The starting design is a 94-residue minibinder that lays its first helix along a long helix of the target, an FHA domain-containing protein from Trebouxiophyceae.

Starting binder: SIPELIKRFVALQLALTEMGEDIVQSLLGALREGRENPDKYARKIAKGLRELGVEIIELTPKNKDEIRYEFKLRYKGANYIARLTTYGSYIRRV

Target, possibly one domain of the full protein: MEQENEPARANEVERGQQPQEEKPKGPDTIRLEAIAGPCTGSSYSKPGLQQLTVGRTRVSKLHIKDPSVSERHARISWNGEAWEVEDLGSSNGTLVNGSKLEGGGPAVTLKDGDVIQFGEESQLRVEITPVPNESVTVEEFLEAECHRLVQRLRGRAEQLANKLGADWAAEKAAMLACA

The binder's helix runs from I2, against the target's W168, to L31 and R35, beside the target's V138 and E139. Its fourth strand follows the target's S135 to V138, while binder Y75 and K76 make polar contacts with the target's E145. All structures and binding outcomes here are computer predictions, not measurements.

Binder I91, in the fourth strand, shares a backbone hydrogen bond with the target's V136 and nestles against V136, V138 and F141. What does I91→Q do?

Computed binding goes down, and the starting design remains the running best. The model cannot place this candidate with confidence. A polar amide probably suits these hydrophobic neighbours poorly.

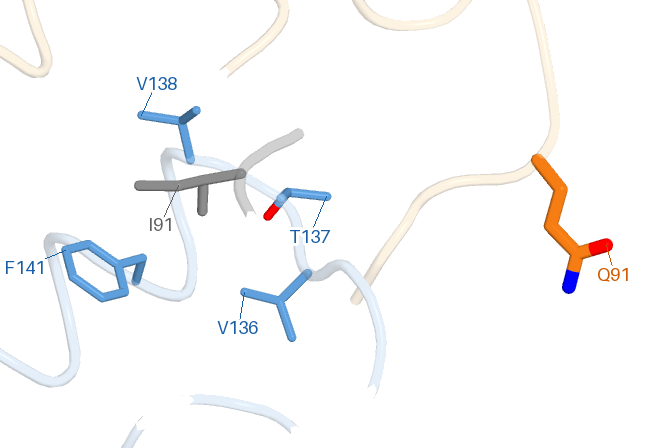
I91→Q laid onto the earlier pose, with the old side chain gray, the new one orange, and target V136, T137, V138 and F141 blue. Only one of the repeated predictions is pictured each time, with dashes for its possible hydrogen bonds; the discussion ignores those that don't recur across predictions.

Binder Y75 hydrogen-bonds to the target's E145, S89 to its V138 and E139, and R93 to the backbone of its G26 and P27. How does Y75→L/S89→D/R93→A fare?

It is less likely to bind, by the model, and is dropped. No reliable pose emerges. Lost hydrogen bonds or a new negative charge near the target's E139 could be responsible, but the mutations cannot be separated.

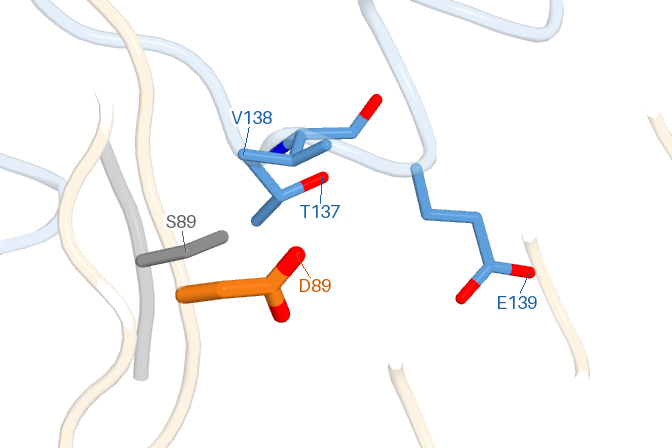
S89→D beside target T137, V138 and E139.

Binder A82, in the third strand, only grazes the target's V138. What follows from A82→M?

Computed binding goes up sharply, making this the running best. M82 rests against the target's V138, probably because its longer, flexible side chain fills space that alanine leaves empty. Binder A78 also meets the target's V131 and R93 gains a backbone hydrogen bond with its P132, while S89 loses the bond to its E139.

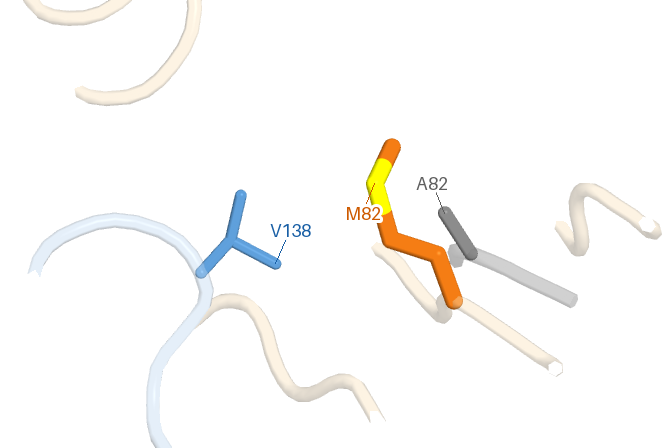
A82→M beside target V138.

Binder R93 now hydrogen-bonds to the target's backbone at G26, P27 and P132, and leans on its G26, V131 and N133. What is the effect of R93→Y?

It is predicted to diminish binding greatly and is not kept. The model finds no dependable arrangement for the pair. A stiff, neutral ring probably cannot reproduce arginine's flexible reach and multiple hydrogen bonds among these loops.

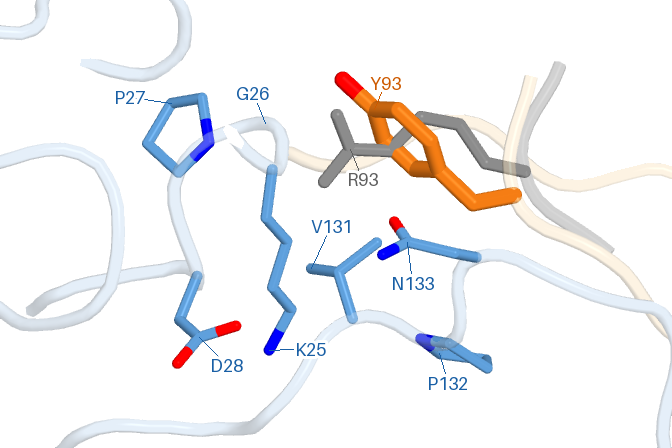
R93→Y among target G26, P27, V131, P132 and N133.

Binder T17 touches the target's V150, E18 has no lasting contact, and S89 lies against the target's V138, bonded backbone to backbone. What happens with T17→I/E18→Q/S89→A?

The candidate is more likely to bind, by the model, and becomes the running best. A89 preserves both interactions, so the serine hydroxyl appears dispensable. Neither I17 nor Q18 holds a steady contact in this structure, leaving the gain unexplained.

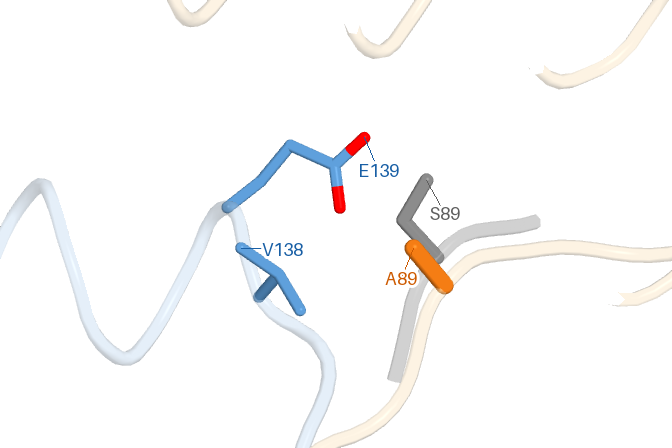
S89→A beside target V138 and E139.

Binder A11 has no regular partner, G77 brushes the target's P47, and Y90 rests on its T137. Where does A11→G/G77→Y/Y90→R lead?

Computed binding falls, so the running best stands. Y77 reaches the target's S45 and P47, and R90 hydrogen-bonds to its S135 while touching V136 and T137. However, binder V24 leaves the target's C146, and R93 loses a hydrogen bond to its N133. Those losses, or glycine loosening the helix, may outweigh the added contacts.

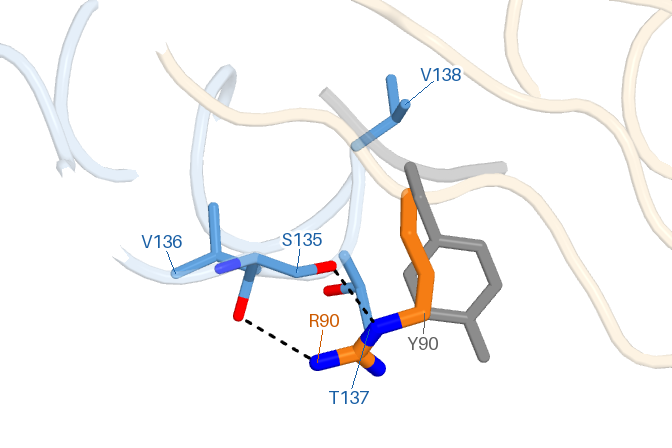
Y90→R alongside target S135 to V138.

Binder P3, near the start of the first helix, has no consistent target contact in the running best. Does P3→A matter?

It is predicted to diminish binding and is discarded. A3 also lacks a partner, and again the binder loses V24's contact with the target's C146 and R93's bond to its N133. The effect seems indirect, perhaps through how the helix begins.

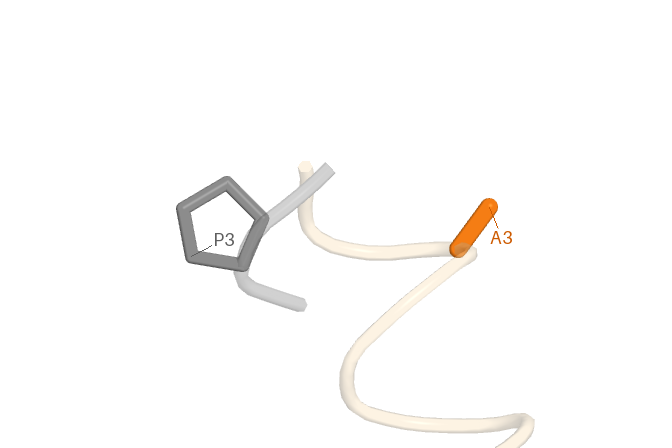
P3→A with the old binder laid onto the new pose and no target residue close enough to draw.

Binder V10, further into that helix, likewise makes no steady contact. How does the model respond to V10→P?

Computed binding drops steeply, and valine stays. P10 gains no partner, but the pose shifts, and binder V24 replaces L27 against the target's L142. Proline lacks the backbone hydrogen that a helix needs internally, so it probably distorts this long binding element.

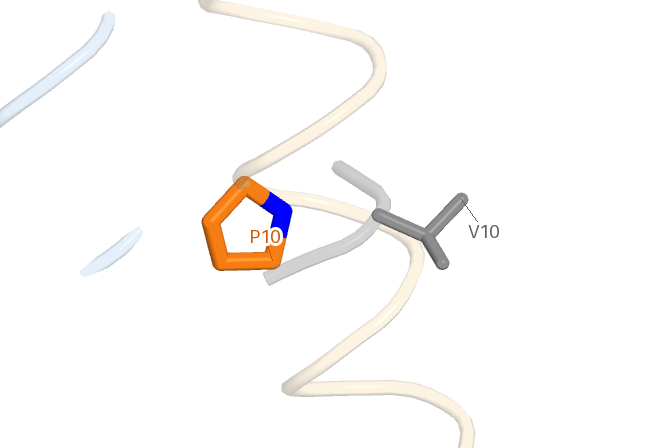
V10→P with the old binder laid onto the new pose and no target residue within drawing range.

Binder E4 and M19 have no persistent contacts, while Y80, in the third strand, presses on the target's V131 and F141. What comes of E4→S/M19→L/Y80→L?

The mutations are predicted to boost binding, and all three carry forward. L80 only skims the old partners, while binder K76 gains a hydrogen bond to the target's T129. A smaller residue at 80 may let the sheet settle differently, though no single mutation can be credited.

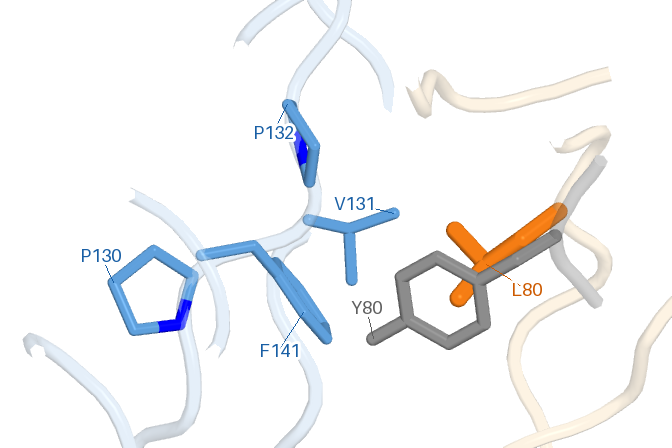
Y80→L near target P130, V131, P132 and F141.

Binder G20 sits midway along the first helix without a stable target contact. What does G20→I bring?

Computed binding goes up, giving a new running best. I20 meets the target's L149, and binder L16, E21 and I91 pick up contacts with the target's L153, V150 and V136, respectively. Isoleucine plausibly fills a hydrophobic gap between the helices, and replacing glycine may also steady the binder's helix.

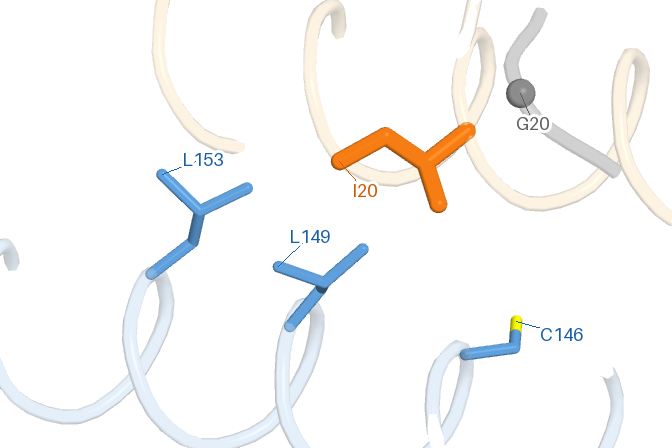
G20→I facing target C146, L149 and L153.

Binder L16 now lies against the target's L153. How does L16→Y compare?

Predicted binding is essentially unchanged, and leucine is retained. Y16 touches the same target residue, suggesting that the site has room for a ring but gains nothing from it.

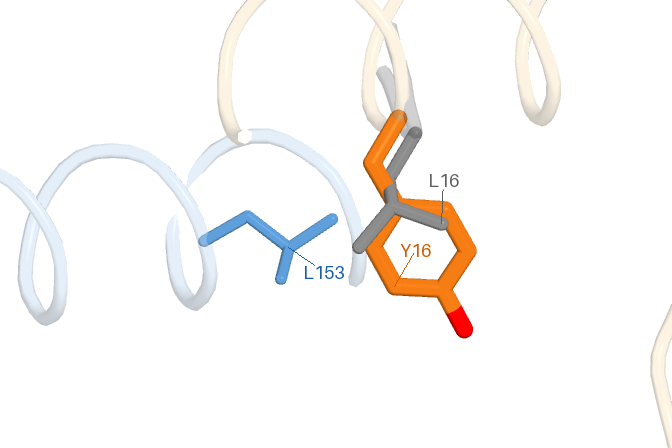
L16→Y beside target L153.

Binder I91 has its backbone bond to the target's V136 and its contacts with V136, V138 and F141. What about I91→F?

This candidate is less likely to bind, by the model, and is set aside. F91 touches the target's P132, T137, V138 and F141, but the backbone bond disappears. Elsewhere, contacts form with the target's L142 and P132, while others, including those with its L153 and T129, lapse. The bulkier ring may pry the strand from its partner, so being hydrophobic seems insufficient here.

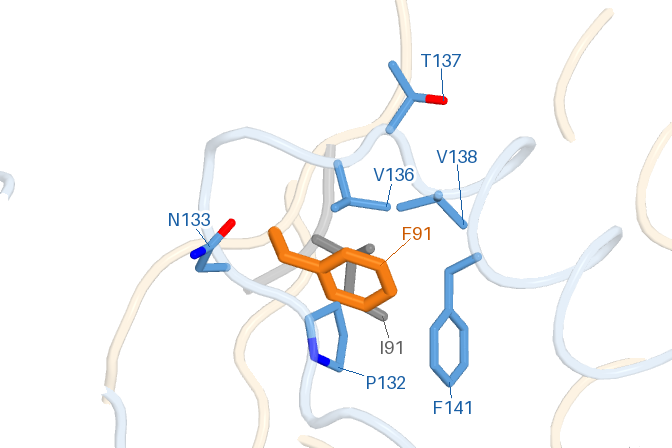
I91→F among target P132, V136, T137, V138 and F141.

Binder L16 touches the target's L153 and R92 its S135, while R93 hydrogen-bonds to its G26, P27, P132 and N133. What results from L16→F/R92→Q/R93→K?

Computed binding goes down by a large margin, and none is kept. F16 and Q92 retain their partners, but K93 loses the bonds to the target's G26 and N133. Binder I20 and K76 also lose their contact with the target's L149 and bond to its T129. Lysine's single amine may be a poor substitute for arginine's branched tip, although the other mutations could contribute.

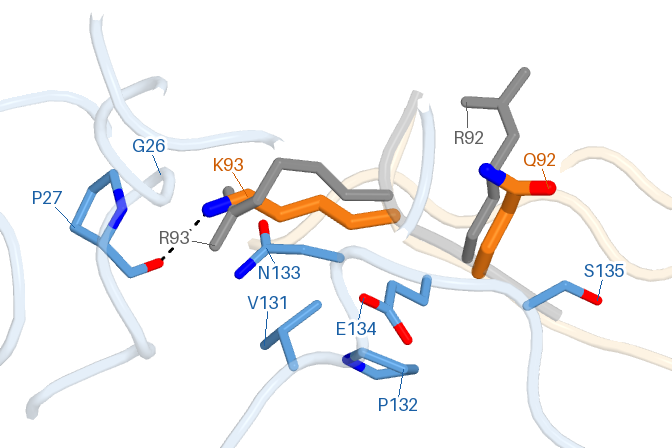
R93→K and R92→Q near target G26, P27 and V131 to S135.

With binder I91 still seated on the target's V136, V138 and F141, what does I91→K do?

The model makes this candidate far less likely to bind, so isoleucine stays. Its placement on the target is uncertain. Burying a charge among nonpolar side chains is costly, which is the likely cause.

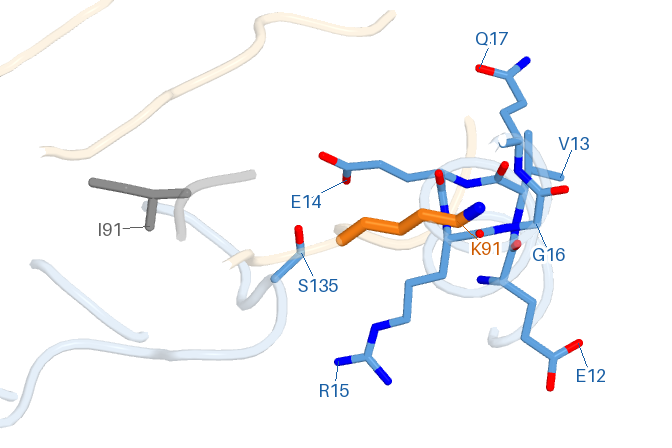
I91→K laid onto the earlier pose, with target E12 to Q17 and S135.

Binder L28 contacts the target's E139, L80 lightly brushes its V131, P132 and F141, and Y90 sits on its T137. How does L28→R/L80→I/Y90→L turn out?

The combination is predicted to diminish binding and is left behind. R28 forms no salt bridge with the target's E139 and merely grazes its L142, while I80 meets its V131 and L90 its T137. Binder K76 loses its links to the target's T129 and E145, and L16 leaves its L153. These losses may explain the decline, though not which mutation causes it.

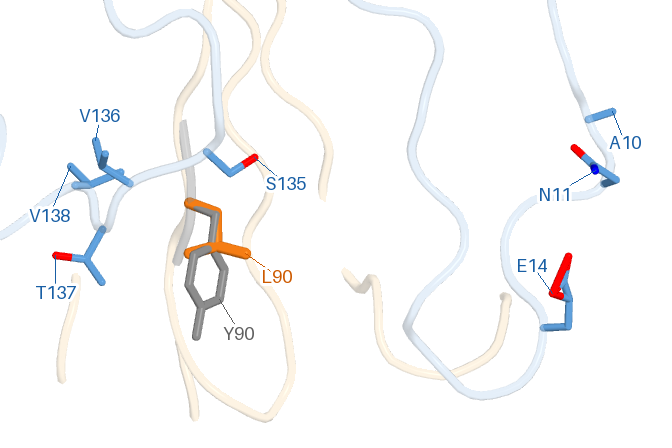
Y90→L near target A10, N11, E14 and S135 to V138.

Binder I2 touches the target's W168, E66 has no steady partner, and Y87 lies on the target's A10 and V13. What is the effect of I2→W/E66→M/Y87→E?

Computed binding holds about level, and the running best is unchanged. W2 spreads over the target's L164, D167 and W168 and hydrogen-bonds to its E171, while M66 and E87 make no lasting contacts. A gain at one site may offset a loss at another, or neither may matter much.

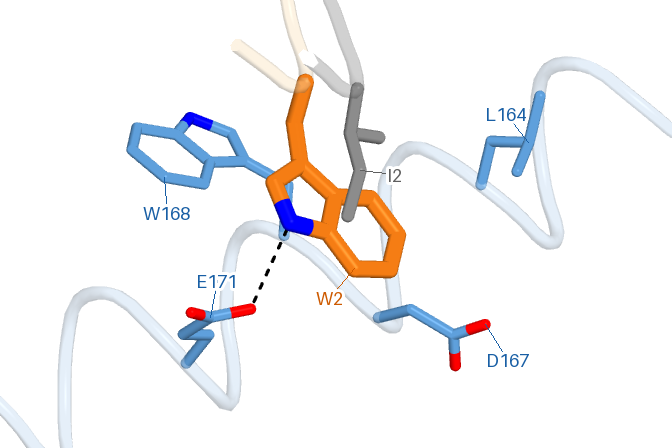
I2→W beside target L164, D167, W168 and E171.

Binder I17 by now rests on the target's V150 and L153. What happens with I17→G?

The candidate is about as likely to bind, by the model, and is not adopted. G17 scarcely reaches either residue, while binder E21 gains a contact with the target's C146. The side chain at 17 appears to contribute little, or the new contact compensates.

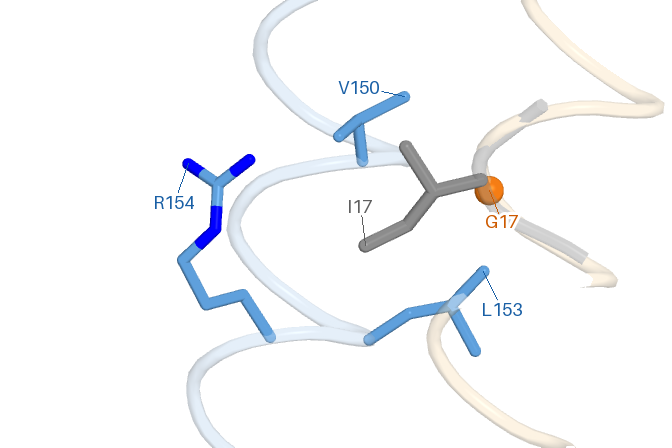
I17→G facing target V150, L153 and R154.

The best design overall carries E4→S/T17→I/E18→Q/M19→L/G20→I/Y80→L/A82→M/S89→A. It is far more likely to bind than the starting design, by the model, and its interface is predicted with confidence.

Final binder: SIPSLIKRFVALQLALIQLIEDIVQSLLGALREGRENPDKYARKIAKGLRELGVEIIELTPKNKDEIRYEFKLRYKGANLIMRLTTYGAYIRRV

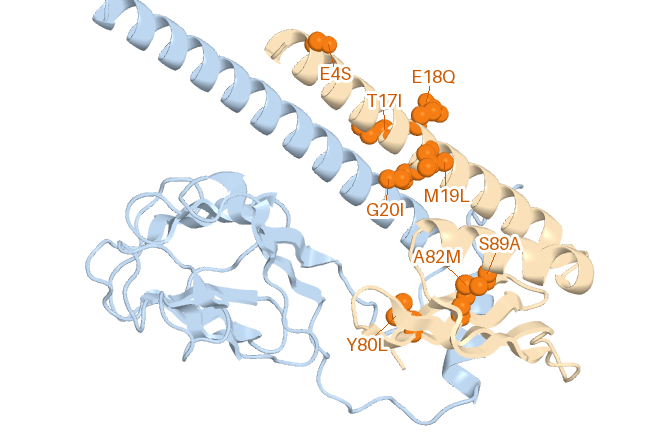
The whole final complex, with the target pale blue, the binder pale orange, and side chains that differ from the start as orange spheres.

Against this target, the predictions favor a binder that combines backbone pairing with well-fitted hydrophobic side chains. In the fourth strand, binder positions 89 and 91 bond to the backbone of the target's V138 and V136. Alanine suffices at 89, while 91 does best with isoleucine, ahead of the polar, charged and aromatic replacements tried. Arginine is favored at 93, where it links the target's G26 and P27 loop to its P132 and N133.

The clearest predicted gains come from giving small residues nonpolar reach: methionine at binder position 82 for the target's V138, and isoleucine at 20 for its L149. Binder Y75 and K76 supply polar contacts to the target's E145, though neither is tested alone. Binder position 16 accepts leucine or tyrosine, and 17 tolerates even glycine. The predictions favor keeping the binder's P3, avoiding proline inside its long helix, and passing over new contacts that come at the expense of the fourth strand's hydrogen bonds.